# Swaps in a minibinder against a HEAT repeat-containing protein

The target is a HEAT repeat-containing protein from Bacteroidota, possibly a single domain of it.

Target sequence: MKFPTTPEDLKNELFNSVDKINQVGDLRIRQLIQILPKVSDEIIIEGIIQVFEDENRVDSVYTDQKYAGIILKKLNPKTEESAASILSRTLKNWNKSVEELPFWMKDNYGIESVKQVFSELEKTNLTSLESEKLKTMKRFLGIKS

Starting binder: SLNPKDYFTEEQIAQVKRMIRYGLPKKDVIEHLHNLLPKESPETLDELADAFFAIVKEEMEAEQQ

Modelled complex:
């Protein structure tokens, strides 16, 4: 397993680990999680957000994002990147089964900040799919309209 | 009637129950079950979703005693 020194290293190691699930189950993911406390939060968050941005792995989107979400939950990394930026980068491709992303946003930014960002985004020209994903995030977080 | 324990781990079952308790609609639950069993037929996924909804309904009714 390669120690990640860039966001792309982390993304690629996660993808390699998912690609080996049929051979070793989640062993490589568990090993990655064991070394991540030595990696900066900046690298962890940027690498994870790039997993959510990826559009080249259509057959493994759920599994990629589920393990990315598990990393967010277990490490609870902190960022100075705005909630609006995170949401705009992730919403399009976010798989609705990955509850860990909206919960991490709540934990990192606070529920009132997240509610405001959701409200602002609803005022924009979202696709039908993006609107459904935002409603699903609101359901996970208990946000009423 | 299908038994979720024949298809899923305890952790997978727990997540599906949480999704239902959060109020996700049946279509989103079915999409999640498809993520877990990508080769399974739509008919089986529909029956599994119905089984999960029935289980959660019974559990929530028992909690209201």
């Amino acid at each position: 397993m390669k120690f990640p020194t860039t966001p792309e290293d982390l993304k690629n190691e996660l993808f390699n680990s998912v690609d080996k699930i049929n051979q070793v189950g989640d062993l490589r993911i568990r090993q990655l999680i064991q070394i991540l406390p030595k990696v900066s939060d900046e690298i962890i968050i940027e690498g994870i957000i790039q997993v959510f941005e990826d559009e080249n792995r259509v057959d493994s989107v759920y599994t990629d994002q589920k393990y990315a979400g598990i990393i967010l939950k277990k490490l609870n990394p902190k960022t100075e990147e705005s909630a609006a930026s995170i949401l705009s980068r992730t919403l399009k491709n976010w798989n609705k089964s990955v509850e860990e992303l909206p919960f991490w946003m709540k934990d990192n930014y606070g529920i009132e900040s997240v509610k405001q960002v959701f409200s602002e985004l609803e005022k924009t020209n979202l696709t039908s799919l993006e609107s459904e994903k935002l409603k699903t995030m609101k359901r996970f977080l208990g946000i009423k309209s | 009637s299908l038994n979720p324990k024949d298809y899923f781990t305890e952790e997978q079952i727990a997540q599906v129950k949480r999704m239902i308790r959060y109020g996700l609609p049946k279509k989103d639950v079915i999409e999640h079950l498809h993520n877990l069993l990508p080769k399974e037929s739509p008919e089986t996924l529909d029956e599994l979703a119905d089984a999960f909804f029935a289980i959660v309904k019974e559990e929530m009714e028992a909690e209201q005693q």

Every complex described here is a computed model, so the structures and binding outcomes are predictions, not measurements.

Step 1. The starting binder is our reference, and Q15R+R18K changes its first helix. Q15 hydrogen-bonds to the target's K66 and S97 backbone, and R18 forms a salt bridge with target E99. With these swaps, predicted affinity falls. R15 keeps the S97 bond and pairs with target E100 instead of K66, while K18 still reaches E99. Elsewhere, binder D28 gains a hydrogen bond to target T136, and binder N35 loses one to S97. Those lost bonds may outweigh the gains.

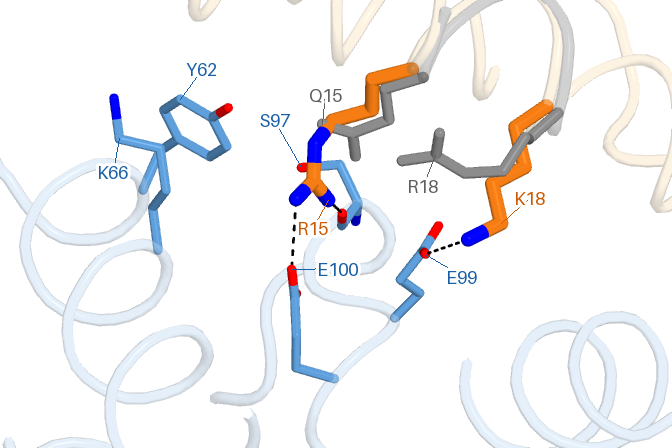
Q15R+R18K near target K66, S97, E99 and E100, with old side chains gray, new ones orange and target residues blue. Only one of the repeated predictions is pictured each time, with dashes for its possible hydrogen bonds; the description keeps to bonds found in a majority of the models.

Step 2. Q15K+L24Y+D28V takes in Q15, the loop leucine that packs against target T136, R139 and F140, and the second-helix aspartate paired with target K96. The model suggests that this leaves affinity far lower than before. No reliable pose emerges. Valine cannot form the salt bridge, and tyrosine may be too bulky for the leucine's place.

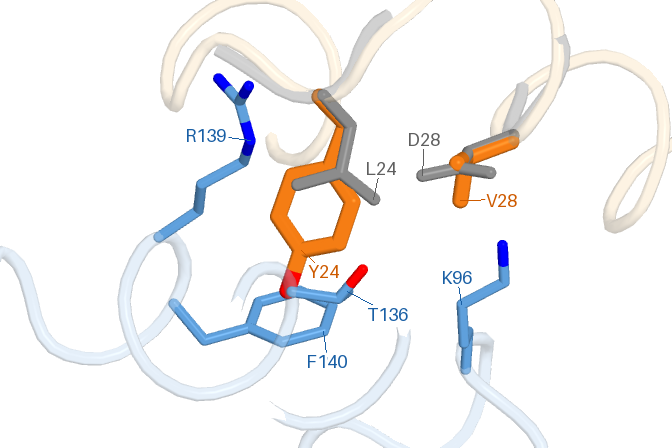
L24Y+D28V overlaid on the reference pose, with target K96, T136, R139 and F140.

Step 3. R18S+L24E replaces the partner of target E99 and the same loop leucine. The binder is predicted to hold the target far less firmly. Its placement is uncertain, but serine is short and uncharged, and glutamate probably suits the greasy ring of target F140 poorly.

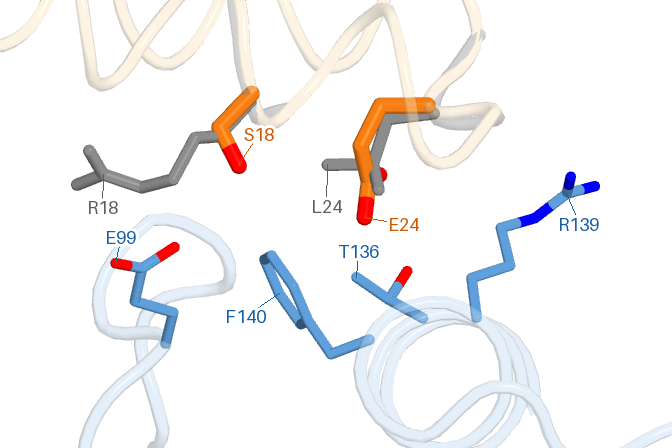
R18S+L24E overlaid on the reference pose, with target E99, T136, R139 and F140.

Step 4. In G23E+P25I+D28I, the loop glycine bonds through its backbone to target R139, the proline grazes that arginine, and D28 pairs with target K96. Computed affinity drops steeply, and the model cannot settle on a complex. Glycine and proline both shape backbones, so the loop may be distorted just as a salt bridge is removed.

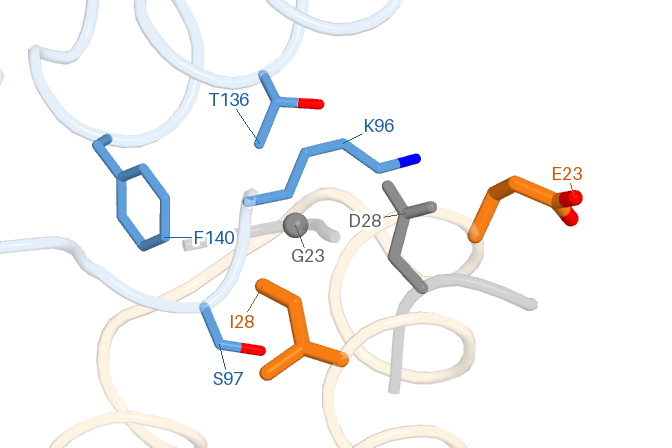
G23E+D28I overlaid on the reference pose, with target K96, S97, T136 and F140.

Step 5. L24E+E31K changes the leucine against target F140 and a second-helix glutamate that also pairs with target K96. The model puts affinity far below the reference and offers no trustworthy pose. A charge on a hydrophobic contact and a lysine facing another lysine are both plausible causes.

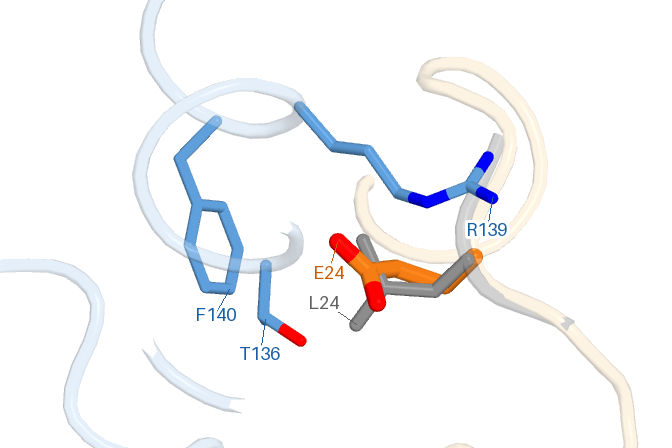
L24E overlaid on the reference pose, with target T136, R139 and F140.

Step 6. L24P+N35Q combines the loop position with a second-helix asparagine that rests on target Y62 and hydrogen-bonds to S97. The predicted hold on the target is much weaker, with no dependable binding mode. I suspect the proline, which restricts the backbone and lacks leucine's reach, though this pair cannot separate the two.

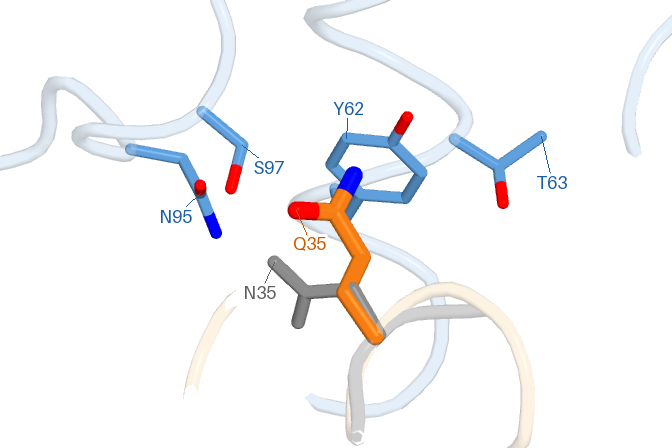
N35Q overlaid on the reference pose, with target Y62, T63, N95 and S97.

Step 7. D28K+E31Y replaces both acids that pair with target K96. Modeled affinity falls sharply, and the binder finds no convincing position. The likely reason is that K96 loses both partners and faces a positive charge instead.

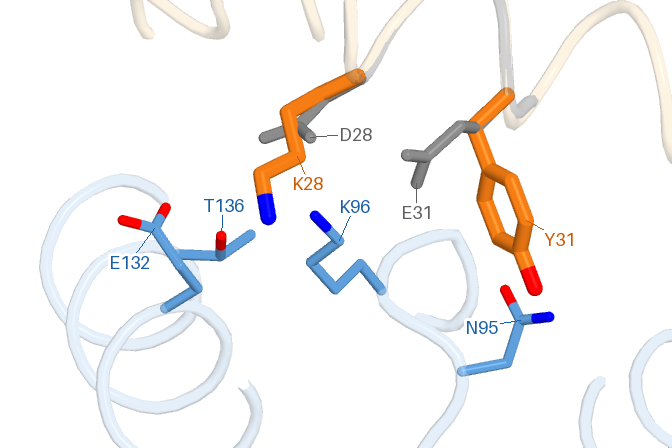
D28K+E31Y overlaid on the reference pose, with target N95, K96, E132 and T136.

Step 8. V16A+E58K alters the first and third helices at positions with no steady target contact. The model suggests that this leaves affinity higher than before, and the variant becomes the reference. Neither new residue engages the target, although binder M19 now packs against target F140. A small adjustment in helix packing is possible, but the contacts do not really explain the gain.

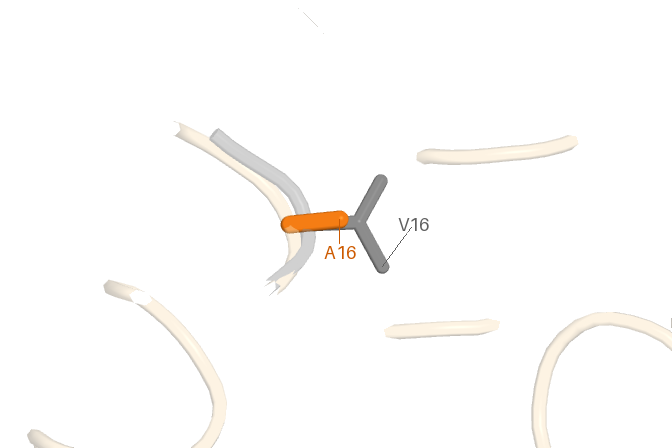
V16A, with no target residue close enough to draw.

Step 9. In E10Q+Q15H+N35Q, E10 has no lasting contact. Q15 bonds to the target's K66 and S97 backbone and now also leans on E99, while N35 rests on target Y62 and bonds to N95 and S97. The binder is predicted to hold the target more firmly, so all three swaps join the reference. Q10 stays out of contact, H15 keeps the backbone bond and packs against S97, and Q35 retains the asparagine's contacts. Binder E11 gains a salt bridge to target K66, binder M19 shifts from F140 to S97, and binder H32 settles against Y62. A snugger fit around S97 may be the reason, though no single swap can take the credit.

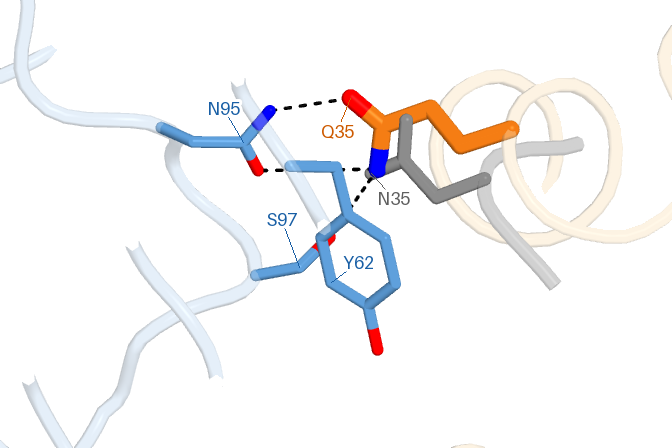
N35Q beside target Y62, N95 and S97.

Step 10. K27R+L36I changes two second-helix residues. K27 pairs with target E132 but sits near the like charge of K96, and L36 packs against target Y62. Predicted affinity stays about where it was, and the reference stands. R27 keeps the salt bridge without the close approach to K96, while I36 only brushes Y62. These effects may cancel, or both may be minor.

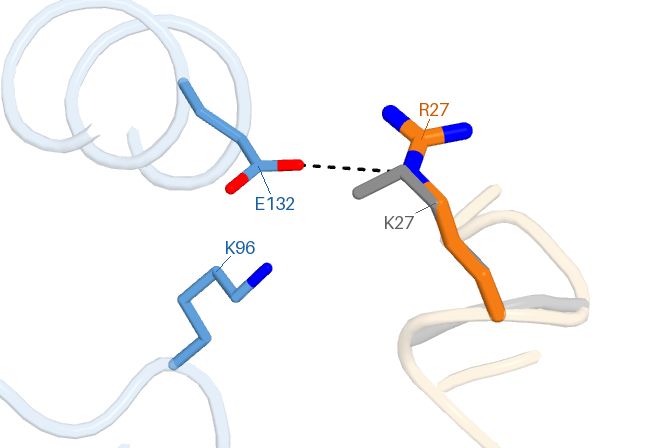
K27R with target K96 and E132.

Step 11. R18D+K27I replaces the basic residues paired with target E99 and E132. The model suggests a large loss of affinity and leaves the pose unresolved. Neither salt bridge can form, and an aspartate would probably repel E99.

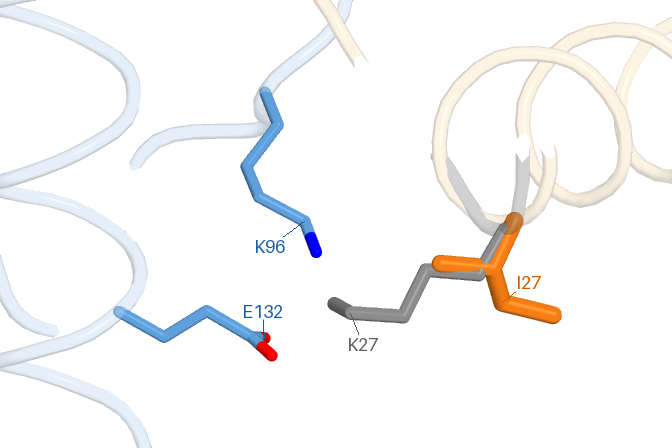
K27I overlaid on the reference pose, with target K96 and E132.

Step 12. G23W+D28Q changes the loop glycine, which now only grazes target R139, and the aspartate paired with target K96. The computed hold is far weaker. The binder docks differently, with W23 against target Y62, K66, Y67 and I70, its backbone bonded to target T63, and Q28 bonded to target N22. The tryptophan's contacts look attractive, but they apparently cannot replace the original interface.

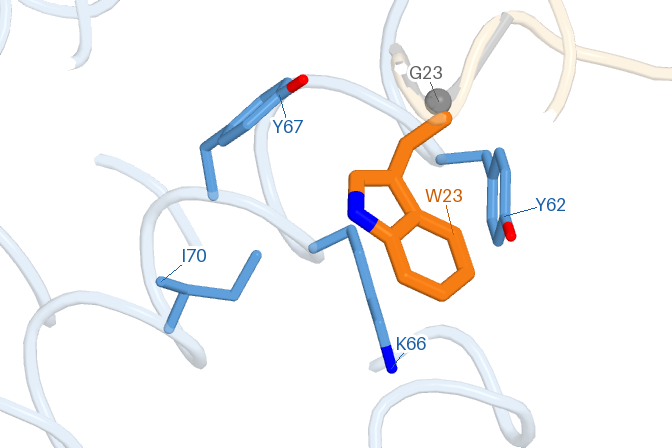
G23W near target Y62, K66, Y67 and I70, with the reference binder overlaid on the variant's pose.

Step 13. L37Q+P42D+M60I changes one loop residue and two in the third helix, none in steady contact with the target. Predicted affinity is essentially unchanged, so the reference stays. The new residues also remain clear of the target, which probably explains the tolerance.

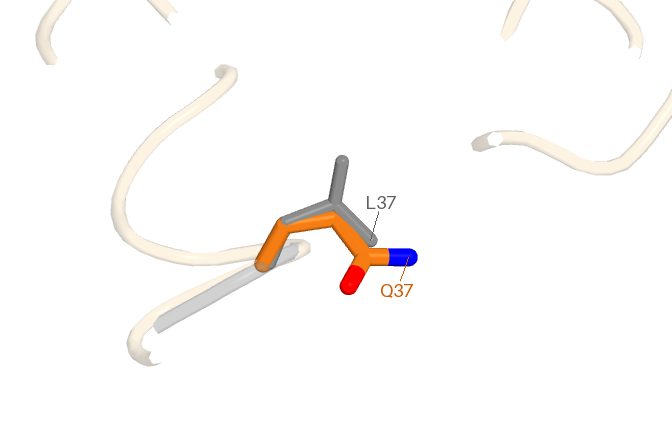
L37Q, with no target residue close enough to draw.

Step 14. In Y22K+H34G+K39G, only Y22 has steady contacts, packing from the first helix against target F103 and F140. The model leaves affinity lower than before. K22 still touches F140 but loses F103, and binder E11 loses its salt bridge, although M19 regains F140. Lysine probably covers two phenylalanines less well than a ring does, and the glycines may loosen the second helix and following loop.

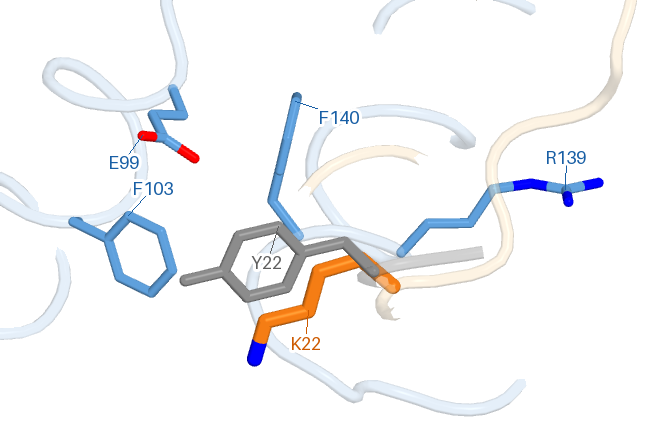
Y22K with target E99, F103, R139 and F140.

Step 15. Q35N+L36V+P42D shortens two side chains that rest on target Y62, with Q35 also bonding to N95 and S97, and changes the noncontacting proline again. The binder is predicted to hold the target less firmly. N35 and V36 still touch Y62, but both hydrogen bonds disappear, along with the binder's E11 salt bridge and M19 packing on S97. Since P42D was tolerated in step 13, I suspect the shorter pair. Asparagine made those bonds earlier, so its reach probably depends on its neighbors.

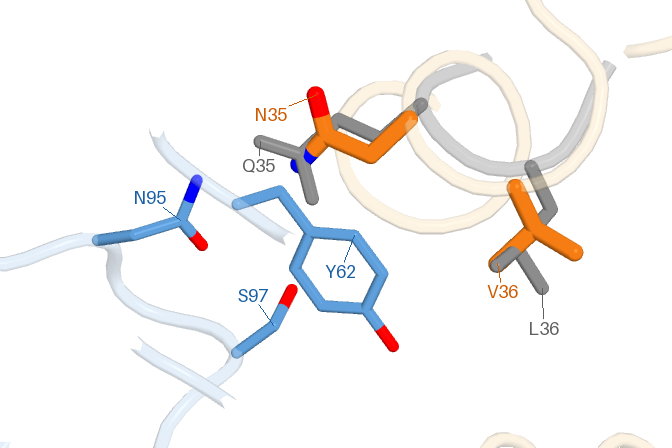
Q35N+L36V with target Y62, N95 and S97.

Step 16. G23N+L24N+Q35F replaces the loop residues beside target R139 and F140 and the glutamine bonded to target N95 and S97. Predicted affinity falls a long way, and no credible pose remains. Asparagine offers little hydrophobic surface at 24, and phenylalanine cannot make the glutamine's hydrogen bonds.

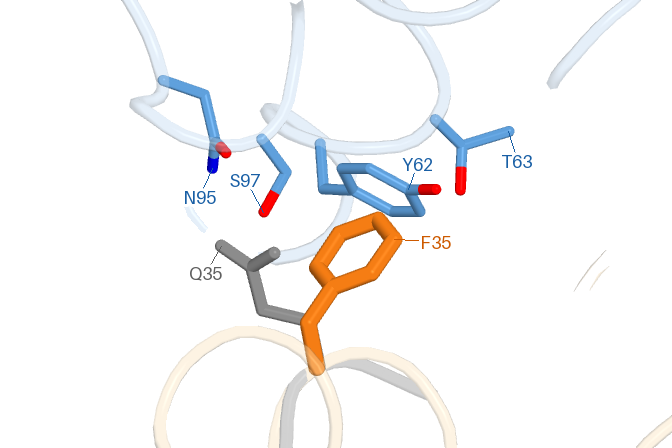
Q35F overlaid on the reference pose, with target Y62, T63, N95 and S97.

The best design is the step 9 reference, carrying E10Q+Q15H+V16A+N35Q+E58K. It is predicted to bind far better than the starting binder, and its interface is modeled with confidence.

Final binder: SLNPKDYFTQEQIAHAKRMIRYGLPKKDVIEHLHQLLPKESPETLDELADAFFAIVKKEMEAEQQ

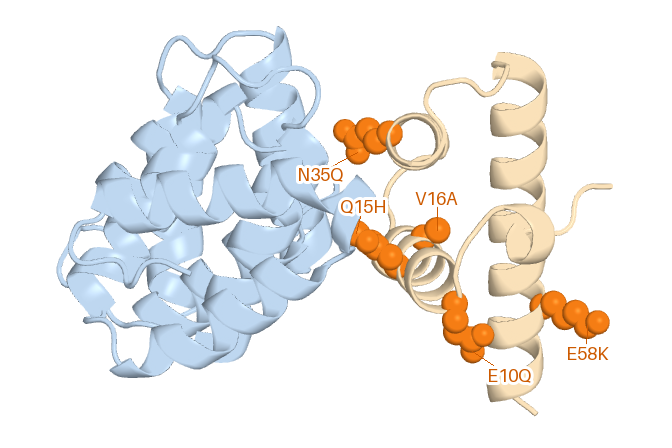
The final complex, with the target pale blue, the binder pale orange and side chains that differ from the start as orange spheres.

The predictions favor a binder that covers the target's hydrophobic patch, with an aromatic at 22 against F103 and F140 and leucine at 24 against T136, R139 and F140. Glycine and proline flank that leucine in the best design. They also favor matched charges: binder acids at 28 and 31 for target K96, glutamate at 11 for K66, arginine at 18 for E99, and lysine or arginine at 27 for E132. Around target Y62, N95 and S97, the preferred side chains both pack and hydrogen-bond, as binder H15, H32 and Q35 do, with M19 and L36 adding nonpolar contact.

The models argue against disturbing the binder's loop at 23 to 25, removing or reversing the paired charges, and shortening 35 and 36 together. Every variant that replaced L24 or D28 lost heavily in predicted affinity. Swaps always came in groups, however, so these preferences are firmer for each patch than for any single residue.